# Fitting an antibody Fv to a hairpin and helix on THEM4

The surface covered by this antibody lies on a bacterial protein annotated as acyl-coenzyme A thioesterase THEM4. It comprises two strands joined by a proline-containing loop, an adjacent stretch of sheet and the end of a helix. All structures and outcomes here were computed, and none was tested experimentally.

Target sequence: MCFCCGPRNPVGLKLTFETLPDGRMRTYWTPRPEHQGFKEIVHGGLVATLMDEVMIRLLHALGIRAVTAELSTRFLRPLRTGKRYRFESRLLEDKGRVVTAEAEGFDEESGERVARGSAKCVRVRGPSAS

Starting Fv: VH: DVKLVESGGGLVKLGGSLKLSCAASGFTLNKNFMSWVRQTPEKRLELVAVIYDRDDRTYYPDTVKGRFTISRDNAQNTLYLQMSSLKSEDTALYYCARIDTRLGGAFDYWGQGTTLTVSS VL: DVVMTQTPLSLPVSLGDQASISCRSSQSLSYNKGNGFLHWYLQKPGQSPKLLIYKASNRFSGVPDRFSGSGSGTDFTLKISRVEAEDLGVYFCSQSLFKSPTFGGGTKLEIK

Structure prediction before any mutation:
């Protein structure tokens, strides 16, 4: 029942993720009308959710178990419900306990950047050796 | 139907240059990661170059960096590999291959290849 | 670069046998079982490589169900439940999780 990717969550975003050859993570999102904050304009908190999710999914794919401690999002252009957007993340730095990533959002049709951001994530130690 | 057709291979002297072409149909090159992969006489497969979807960034392994240039002409839907300072170890069958990010970055379609032979 | 190691290098079989090919990576390619950034290709004699299995366990379009992939982390396996003549050729694994895709050295499936 995950909000971002859970197939059974009736209000979920149902995101799917692609790993790119250069190590970036990508997801696509077409916001629905219920995702608006103003008429036809996507709620800014949901944009931040996309940014966080695409960065955390990247870390997970790299075998890094971490939680977001700080999320920074700059909104460059309003997102519209019904339009297709592309969100991409990359690893910036792995300092052991702290891992940083960045993300960008794009209008898939025009190619214009609509958001950019970064996260500081803190590694959660697991039972795995080495 | 996705189709990739390489051309431009041949016999070239050490230190020489050659440009390979790959005509693509059934999809838009600009929307896809595209690559050149070579198969050596020992039958090993090696990535030679990648051009990124949407923003024309490129990647080259160290073995060819500075000598090879991947490019594309979106109007002609054609991918290129410009090779220079050719060495004997560049002798191989060169494939044009599409990288499909929805398949986790697999090479989902390959051309039939064009042969480069570098002679002394 | 991520080094991909295939074993065996040659796999002689009789038609109808089960075949199993291993691929090991120098770095982890997945977080979960059966979900890896590891792909399998078949190159039949005189042909270009063709995609068989993507993301460790997913059959590409048109691939018979006698082919199956499994594994996670650094260890991956391709199985053929009943080998047919059309399955003969060289099998390659590759990884796509990191910057530069790399290939295994190949496993030649051939008749005893």
């Amino acid at each position: 029942m995950c909000f971002c990717c859970g197939p059974r969550n009736p209000v979920g975003l149902k995101l799917t993720f692609e790993t790119l050859p250069d190590g970036r993570m990508r997801t696509y999102w077409t916001p629905r009308p219920e995702h608006q904050g103003f008429k036809e304009i996507v709620h800014g908190g949901l944009v931040a959710t996309l940014m966080d999710e695409v960065m955390i999914r990247l870390l997970h794919a790299l075998g890094i178990r971490a939680v977001t401690a700080e999320l920074s999002t700059r909104f460059l252009r309003p997102l519209r419900t019904g339009k297709r957007y592309r969100f991409e993340s990359r690893l910036l730095e792995d300092k052991g306990r702290v891992v940083t990533a960045e993300a960008e959002g794009f209008d898939e049709e025009s190619g214009e950047r609509v958001a950019r951001g970064s996260a500081k994530c803190v590694r959660v130690r697991g039972p795995s050796a080495s | 139907d996705v189709k990739l057709v390489e051309s431009g291979g041949g016999l070239v002297k050490l230190g020489g240059s050659l440009k390979l072409s790959c005509a693509a149909s059934g999809f838009t090159l600009n929307k896809n990661f595209m690559s050149w992969v070579r198969q050596t006489p020992e039958k090993r497969l090696e990535l030679v170059a990648v051009i990124y979807d949407r923003d024309d960034r490129t990647y080259y392994p160290d073995t060819v960096k500075g000598r090879f240039t991947i490019s594309r002409d979106n109007a002609q839907n054609t991918l290129y590999l410009q090779m220079s300072s050719l060495k004997s170890e560049d002798t191989a069958l060169y494939y044009c291959a599409r990288i499909d990010t929805r398949l986790g970055g697999a090479f989902d379609y390959w051309g039939q290849g064009t042969t480069l032979t570098v002679s002394s | 670069d991520v080094v991909m190691t295939q074993t065996p290098l040659s796999l002689p079989v009789s038609l109808g046998d089960q075949a199993s090919i291993s691929c090991r990576s120098s770095q982890s390619l997945s977080y979960n079982k059966g979900n890896g950034f590891l792909h399998w290709y078949l190159q039949k004699p005189g042909q270009s490589p063709k995609l068989l299995i993507y993301k460790a366990s997913n059959r590409f379009s048109g691939v018979p169900d006698r082919f199956s992939g499994s594994g996670s982390g650094t260890d991956f396996t391709l199985k053929i439940s009943r080998v047919e003549a059309e399955d003969l050729g060289v099998y390659f694994c590759s990884q796509s999780l990191f910057k530069s895709p790399t290939f295994g050295g190949g496993t030649k499936l051939e008749i005893k």

Numbering is sequential along each chain, not by an antibody scheme. Each variant was made from, and compared with, the best design so far, called the baseline.

## Variant 1

What light-chain Asn32Ser + Leu97Phe did to predicted binding was strengthen it. Ser32 gave up a marginal contact with target His60, and Phe97 only grazed target Ala61. Neighbouring light-chain Phe98, however, now packed against target Thr19, Gly23 and Leu58, suggesting that CDR-L3 had seated better. Both changes were kept.

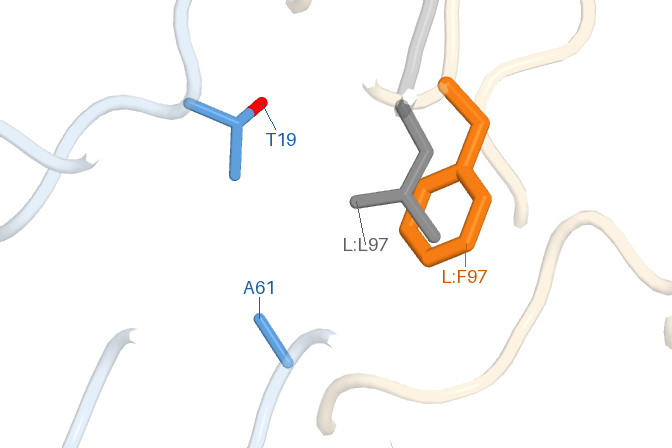
Light-chain Leu97Phe near target Thr19 and Ala61, with the old side chain gray, the new one orange and the target blue. Only one of the repeated predictions is pictured each time, with dashes for its possible hydrogen bonds; the text follows the consensus of the predictions, so the two can differ.

## Variant 2

Introduced into the baseline, light-chain Lys33Met produced no net change in predicted binding. Methionine packed against target Arg57, where lysine had made no steady contact. Backbone hydrogen bonds to target His60 and Pro21 appeared, but light-chain Tyr31 and Phe98 lost some packing, perhaps cancelling the benefit. The baseline stood.

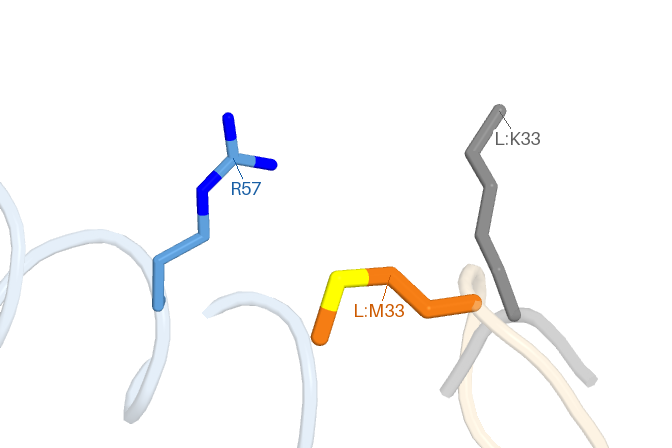
Light-chain Lys33Met beside target Arg57.

## Variant 3

The likely effect of heavy-chain Phe33Val + Arg102Leu was that predicted binding got much weaker, and the pair was dropped. No reliable pose emerged. Phe33 had covered target Leu20 and Pro21, whereas Arg102 only brushed target Glu18, so losing the ring is the more plausible cause.

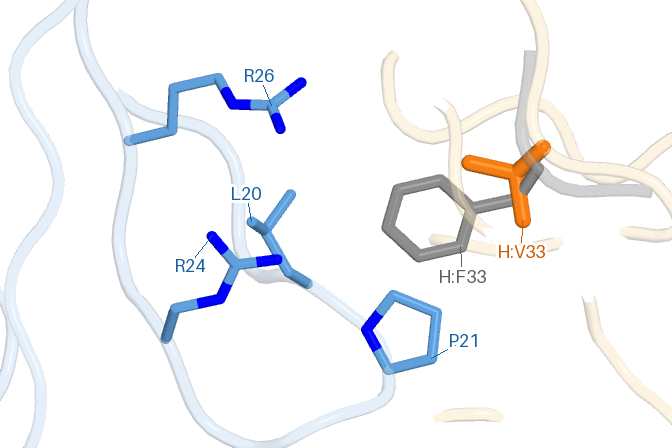
Heavy-chain Phe33Val, superimposed on the baseline pose, near target Leu20 and Pro21.

## Variant 4

Heavy-chain Arg54Gln + light-chain Phe98Asn + Lys99Tyr greatly weakened predicted binding and were discarded. The Fv could not be placed confidently. Arg54 had formed a salt bridge with target Glu108, hydrogen-bonded to Tyr28 and packed on Arg86. Phe98 had spanned the target's hairpin and helix, while Lys99 merely skimmed target Pro21. Losing either the charge or the aromatic ring could explain the result.

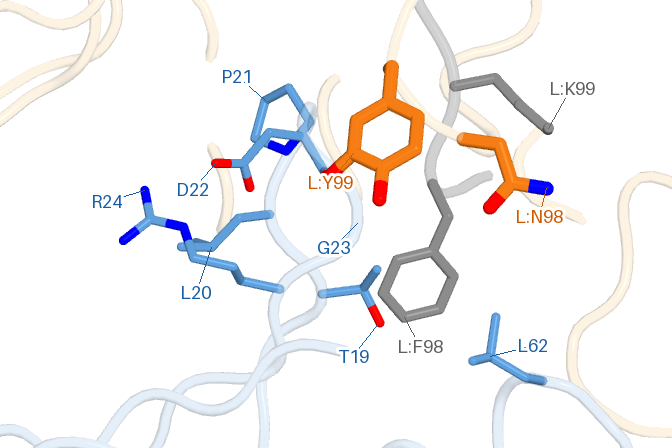
Light-chain Phe98Asn + Lys99Tyr with target Thr19 through Arg24 and Leu62.

## Variant 5

Added to the baseline, heavy-chain Gly105Ser + light-chain Ser30Asp + Lys33Met produced a gain in predicted binding. Where glycine had made no steady contact, Ser105 hydrogen-bonded to the backbone of target Thr19 and packed on Pro21. Asp30 stayed off the target, Met33 just reached target Arg57, and light-chain Phe98 lost some packing. Since Lys33Met alone had been neutral, the serine probably helped most, though it was not isolated. All three were carried forward.

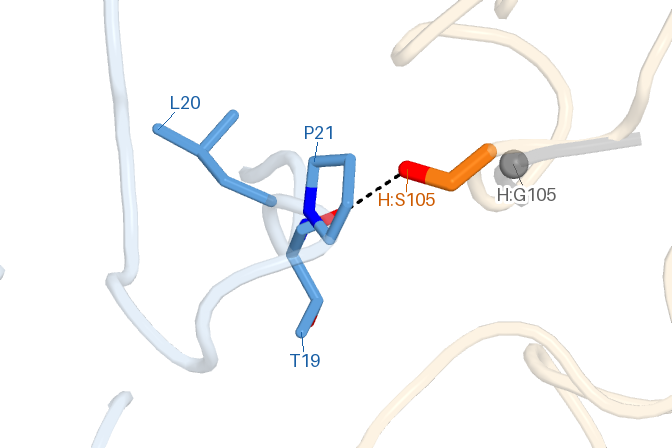
Heavy-chain Gly105Ser beside target Thr19, Leu20 and Pro21.

## Variant 6

With heavy-chain Thr101Met + light-chain Ser96Gly, binding was expected to become far weaker, so neither was kept. The model found no dependable pose. Thr101 had hydrogen-bonded to target Glu18 and packed against it and Leu20; methionine is longer and lacks the hydroxyl. Ser96 scarcely contacted target Pro21, but glycine may have loosened CDR-L3.

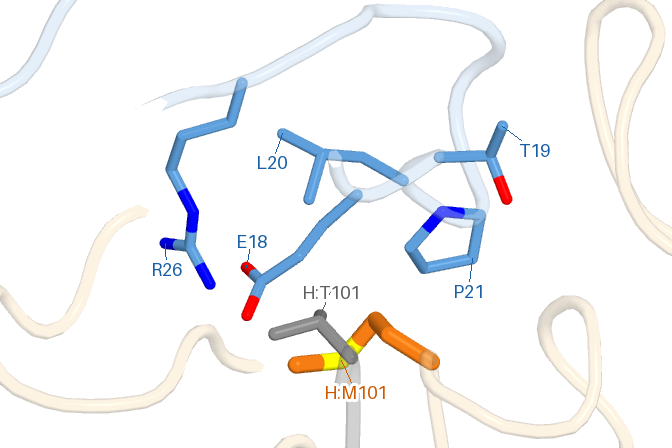
Heavy-chain Thr101Met near target Glu18, Leu20 and Arg26.

## Variant 7

What heavy-chain Arg54Glu + Thr101His did to predicted binding was weaken it sharply. The pose became uncertain, and the baseline was retained. Arg54 had lain near target Arg26 and Arg86, so an acid might seem attractive, but it would forfeit the salt bridge to target Glu108. Histidine may also have been too bulky for the threonine's place.

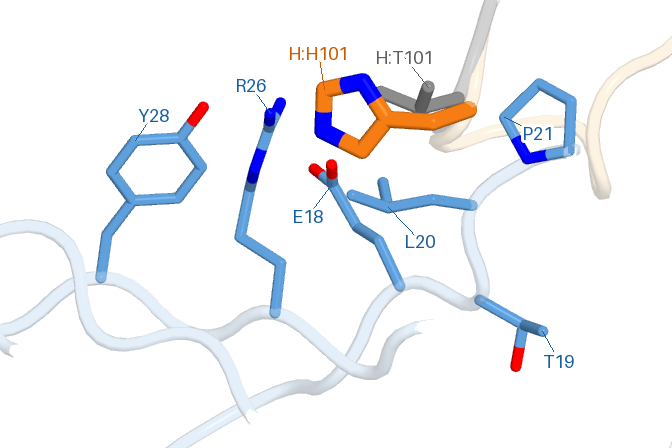
Heavy-chain Thr101His, overlaid on the baseline pose, near target Glu18 and Leu20.

## Variant 8

Heavy-chain Arg54Thr + Arg102Asp + light-chain Phe97Leu produced a large loss in predicted binding and were set aside. The Fv adopted a different pose, with neither Thr54 nor Asp102 steadily touching the target. Leu97 packed on target Leu62, as Phe97 had. Losing the Arg54 interactions may have let the Fv shift.

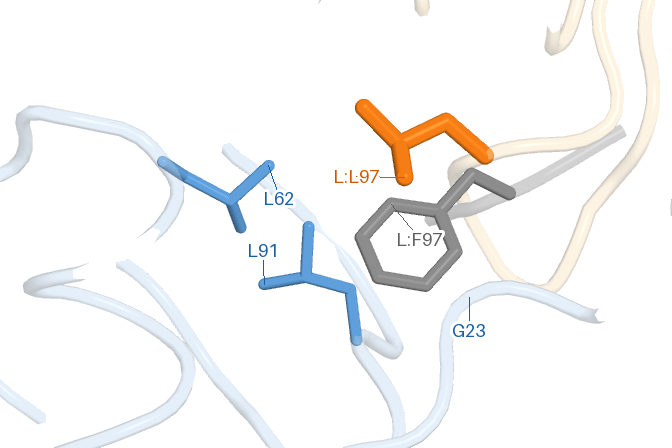
Light-chain Phe97Leu near target Gly23, Leu62 and Leu91, with the baseline Fv superimposed on the variant's pose.

## Variant 9

The predicted effect of heavy-chain Ser105Asp + light-chain Ser32Gly + Phe97Tyr was that binding got far weaker, and none was adopted. No trustworthy complex was obtained. Aspartate would put a charge where serine had met the target's Thr19 backbone and Pro21, and tyrosine would add a hydroxyl near hydrophobic target Leu62. Either could be costly, whereas Ser32 had only grazed the helix.

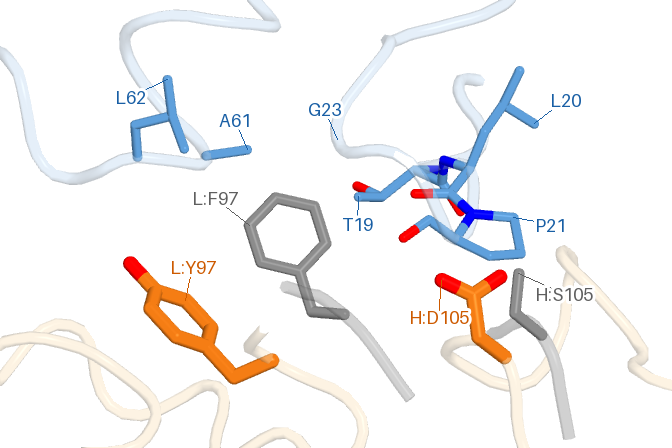
Light-chain Phe97Tyr + heavy-chain Ser105Asp with target Thr19, Pro21, Ala61 and Leu62.

## Variant 10

Light-chain Phe37Ser strengthened predicted binding and entered the baseline. Serine gave up the ring's packing on target Thr19. In exchange, light-chain Phe97 gained packing on target Leu58 and Ala61 and a backbone-to-backbone hydrogen bond with Gly23. Removing one ring apparently let another settle into a better position.

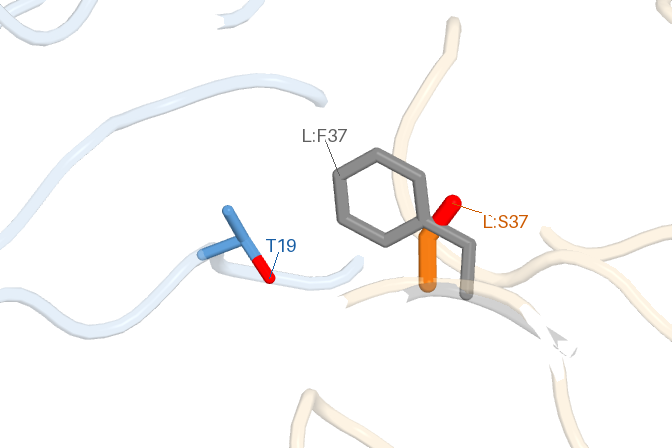
Light-chain Phe37Ser near target Thr19.

## Variant 11

Introduced into the baseline, heavy-chain Phe33Leu + Tyr52Met produced a loss in predicted binding and were not kept. Leu33 held target Pro21 but lost Leu20. Met52 packed along target Leu20, Pro21 and Asp22, without tyrosine's hydrogen bond to Asp22, and heavy-chain Ser105 came off Pro21. A new salt bridge from heavy-chain Asp55 to target Arg24, accompanied by a close approach to target Glu88, apparently did not compensate.

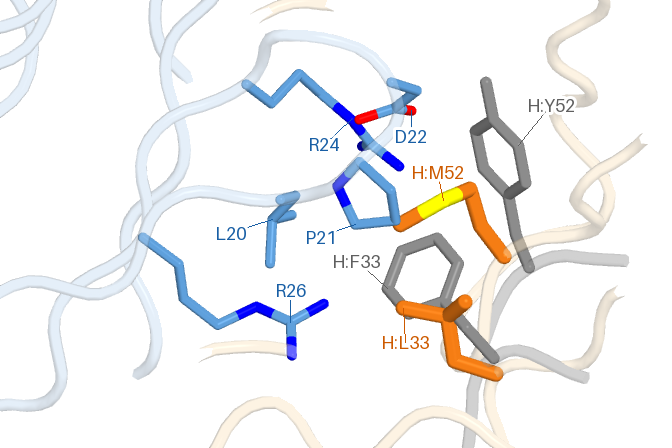
Heavy-chain Phe33Leu + Tyr52Met around target Leu20, Pro21 and Asp22.

## Variant 12

After light-chain Tyr31Ala, binding was expected to be neither stronger nor weaker. The tyrosine had packed on target Ala61, and alanine made no steady contact, so that packing seemed dispensable. The baseline kept its tyrosine.

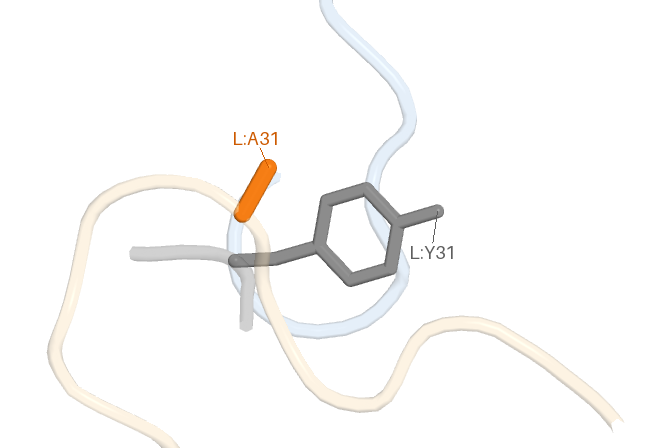
Light-chain Tyr31Ala, with the baseline Fv overlaid on the variant's pose and no target residue close enough to draw.

## Variant 13

What light-chain Phe97Leu did to predicted binding was weaken it severely, so phenylalanine stayed. The ring had packed against target Thr19, Gly23, Leu58, Ala61 and Leu62; leucine only brushed Thr19, and the backbone bond to Gly23 disappeared. Light-chain Phe98 and Pro101 also lost their packing on target Leu62 and Pro21, respectively. Leucine seemed too small to bridge hairpin and helix.

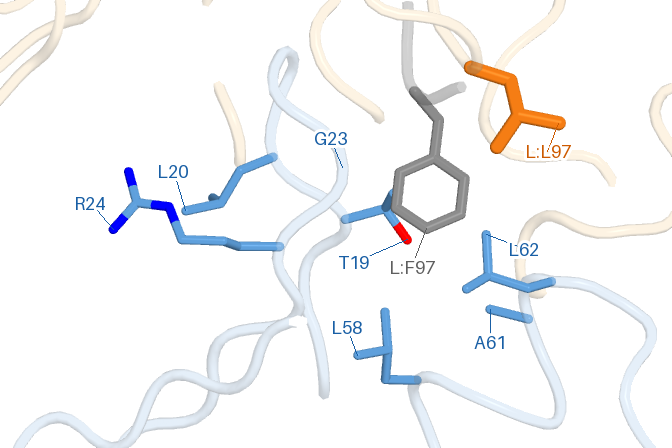
Light-chain Phe97Leu among target Thr19, Gly23, Leu58, Ala61 and Leu62.

## Variant 14

Heavy-chain Phe33Trp + light-chain Tyr31Thr + Met33Phe produced a steep loss in predicted binding and were rejected. No convincing pose remained. Light-chain Tyr31 had appeared dispensable and Met33 made no steady contact, which points tentatively to tryptophan crowding target Leu20 and Pro21.

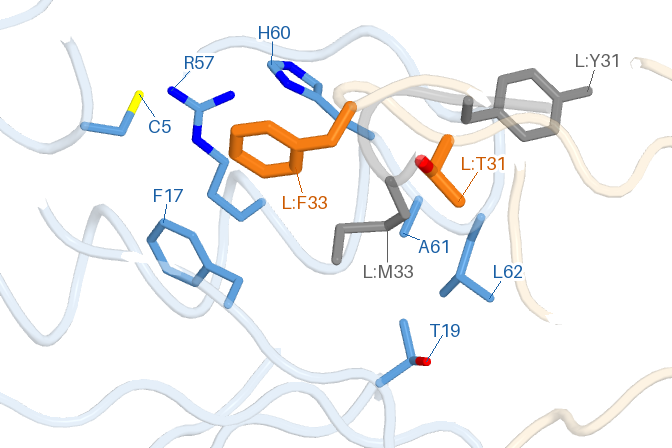
Light-chain Tyr31Thr + Met33Phe, superimposed on the baseline pose, near target Arg57, His60 and Ala61.

## Variant 15

The computed effect of heavy-chain Arg54Asp + Thr101Trp + light-chain Tyr31Gln was that binding got much weaker, leaving the baseline unchanged. The pose was unresolved. Aspartate could not replace arginine's salt bridge to target Glu108, and tryptophan put a large ring where a small hydroxyl had met target Glu18. Both probably mattered more than losing Tyr31.

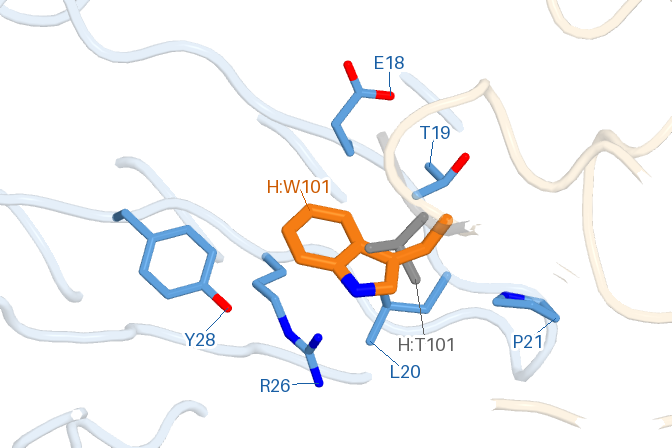
Heavy-chain Thr101Trp near target Glu18, Leu20 and Arg26.

## What this target wants

The best design was variant 10, with a confidently modelled interface and far better predicted binding than the start. It carried heavy-chain Gly105Ser and light-chain Ser30Asp + Asn32Ser + Lys33Met + Phe37Ser + Leu97Phe.

Final Fv: VH: DVKLVESGGGLVKLGGSLKLSCAASGFTLNKNFMSWVRQTPEKRLELVAVIYDRDDRTYYPDTVKGRFTISRDNAQNTLYLQMSSLKSEDTALYYCARIDTRLGSAFDYWGQGTTLTVSS VL: DVVMTQTPLSLPVSLGDQASISCRSSQSLDYSMGNGSLHWYLQKPGQSPKLLIYKASNRFSGVPDRFSGSGSGTDFTLKISRVEAEDLGVYFCSQSFFKSPTFGGGTKLEIK

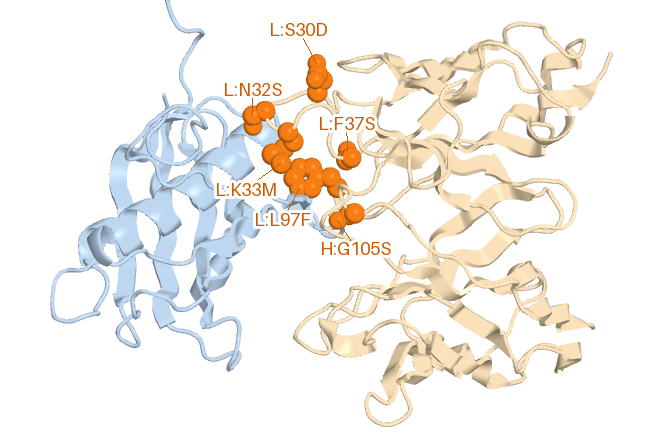
The final complex, with the target pale blue, the Fv pale orange and side chains differing from the start as orange spheres.

The predictions favor phenylalanine at light-chain 97, bridging the target's hairpin and helix, with a small residue at light-chain 37. Single changes supported both preferences. Light-chain Phe98 added packing on target Leu62, while Tyr31 could be trimmed.

The heavy-chain evidence came from combined changes and is less certain. It favors Phe33 over target Leu20 and Pro21, Tyr52 bonded to Asp22, and Arg54 reaching Glu108; Asp53 also paired with target Arg26. Small hydroxyl side chains suited heavy-chain 101 and 105, facing target Glu18 and the Thr19 backbone. The predictions argue against resizing heavy-chain Phe33, removing the positive charge at 54, adding bulk at 101 or placing an acid at 105, and most clearly against shrinking light-chain Phe97.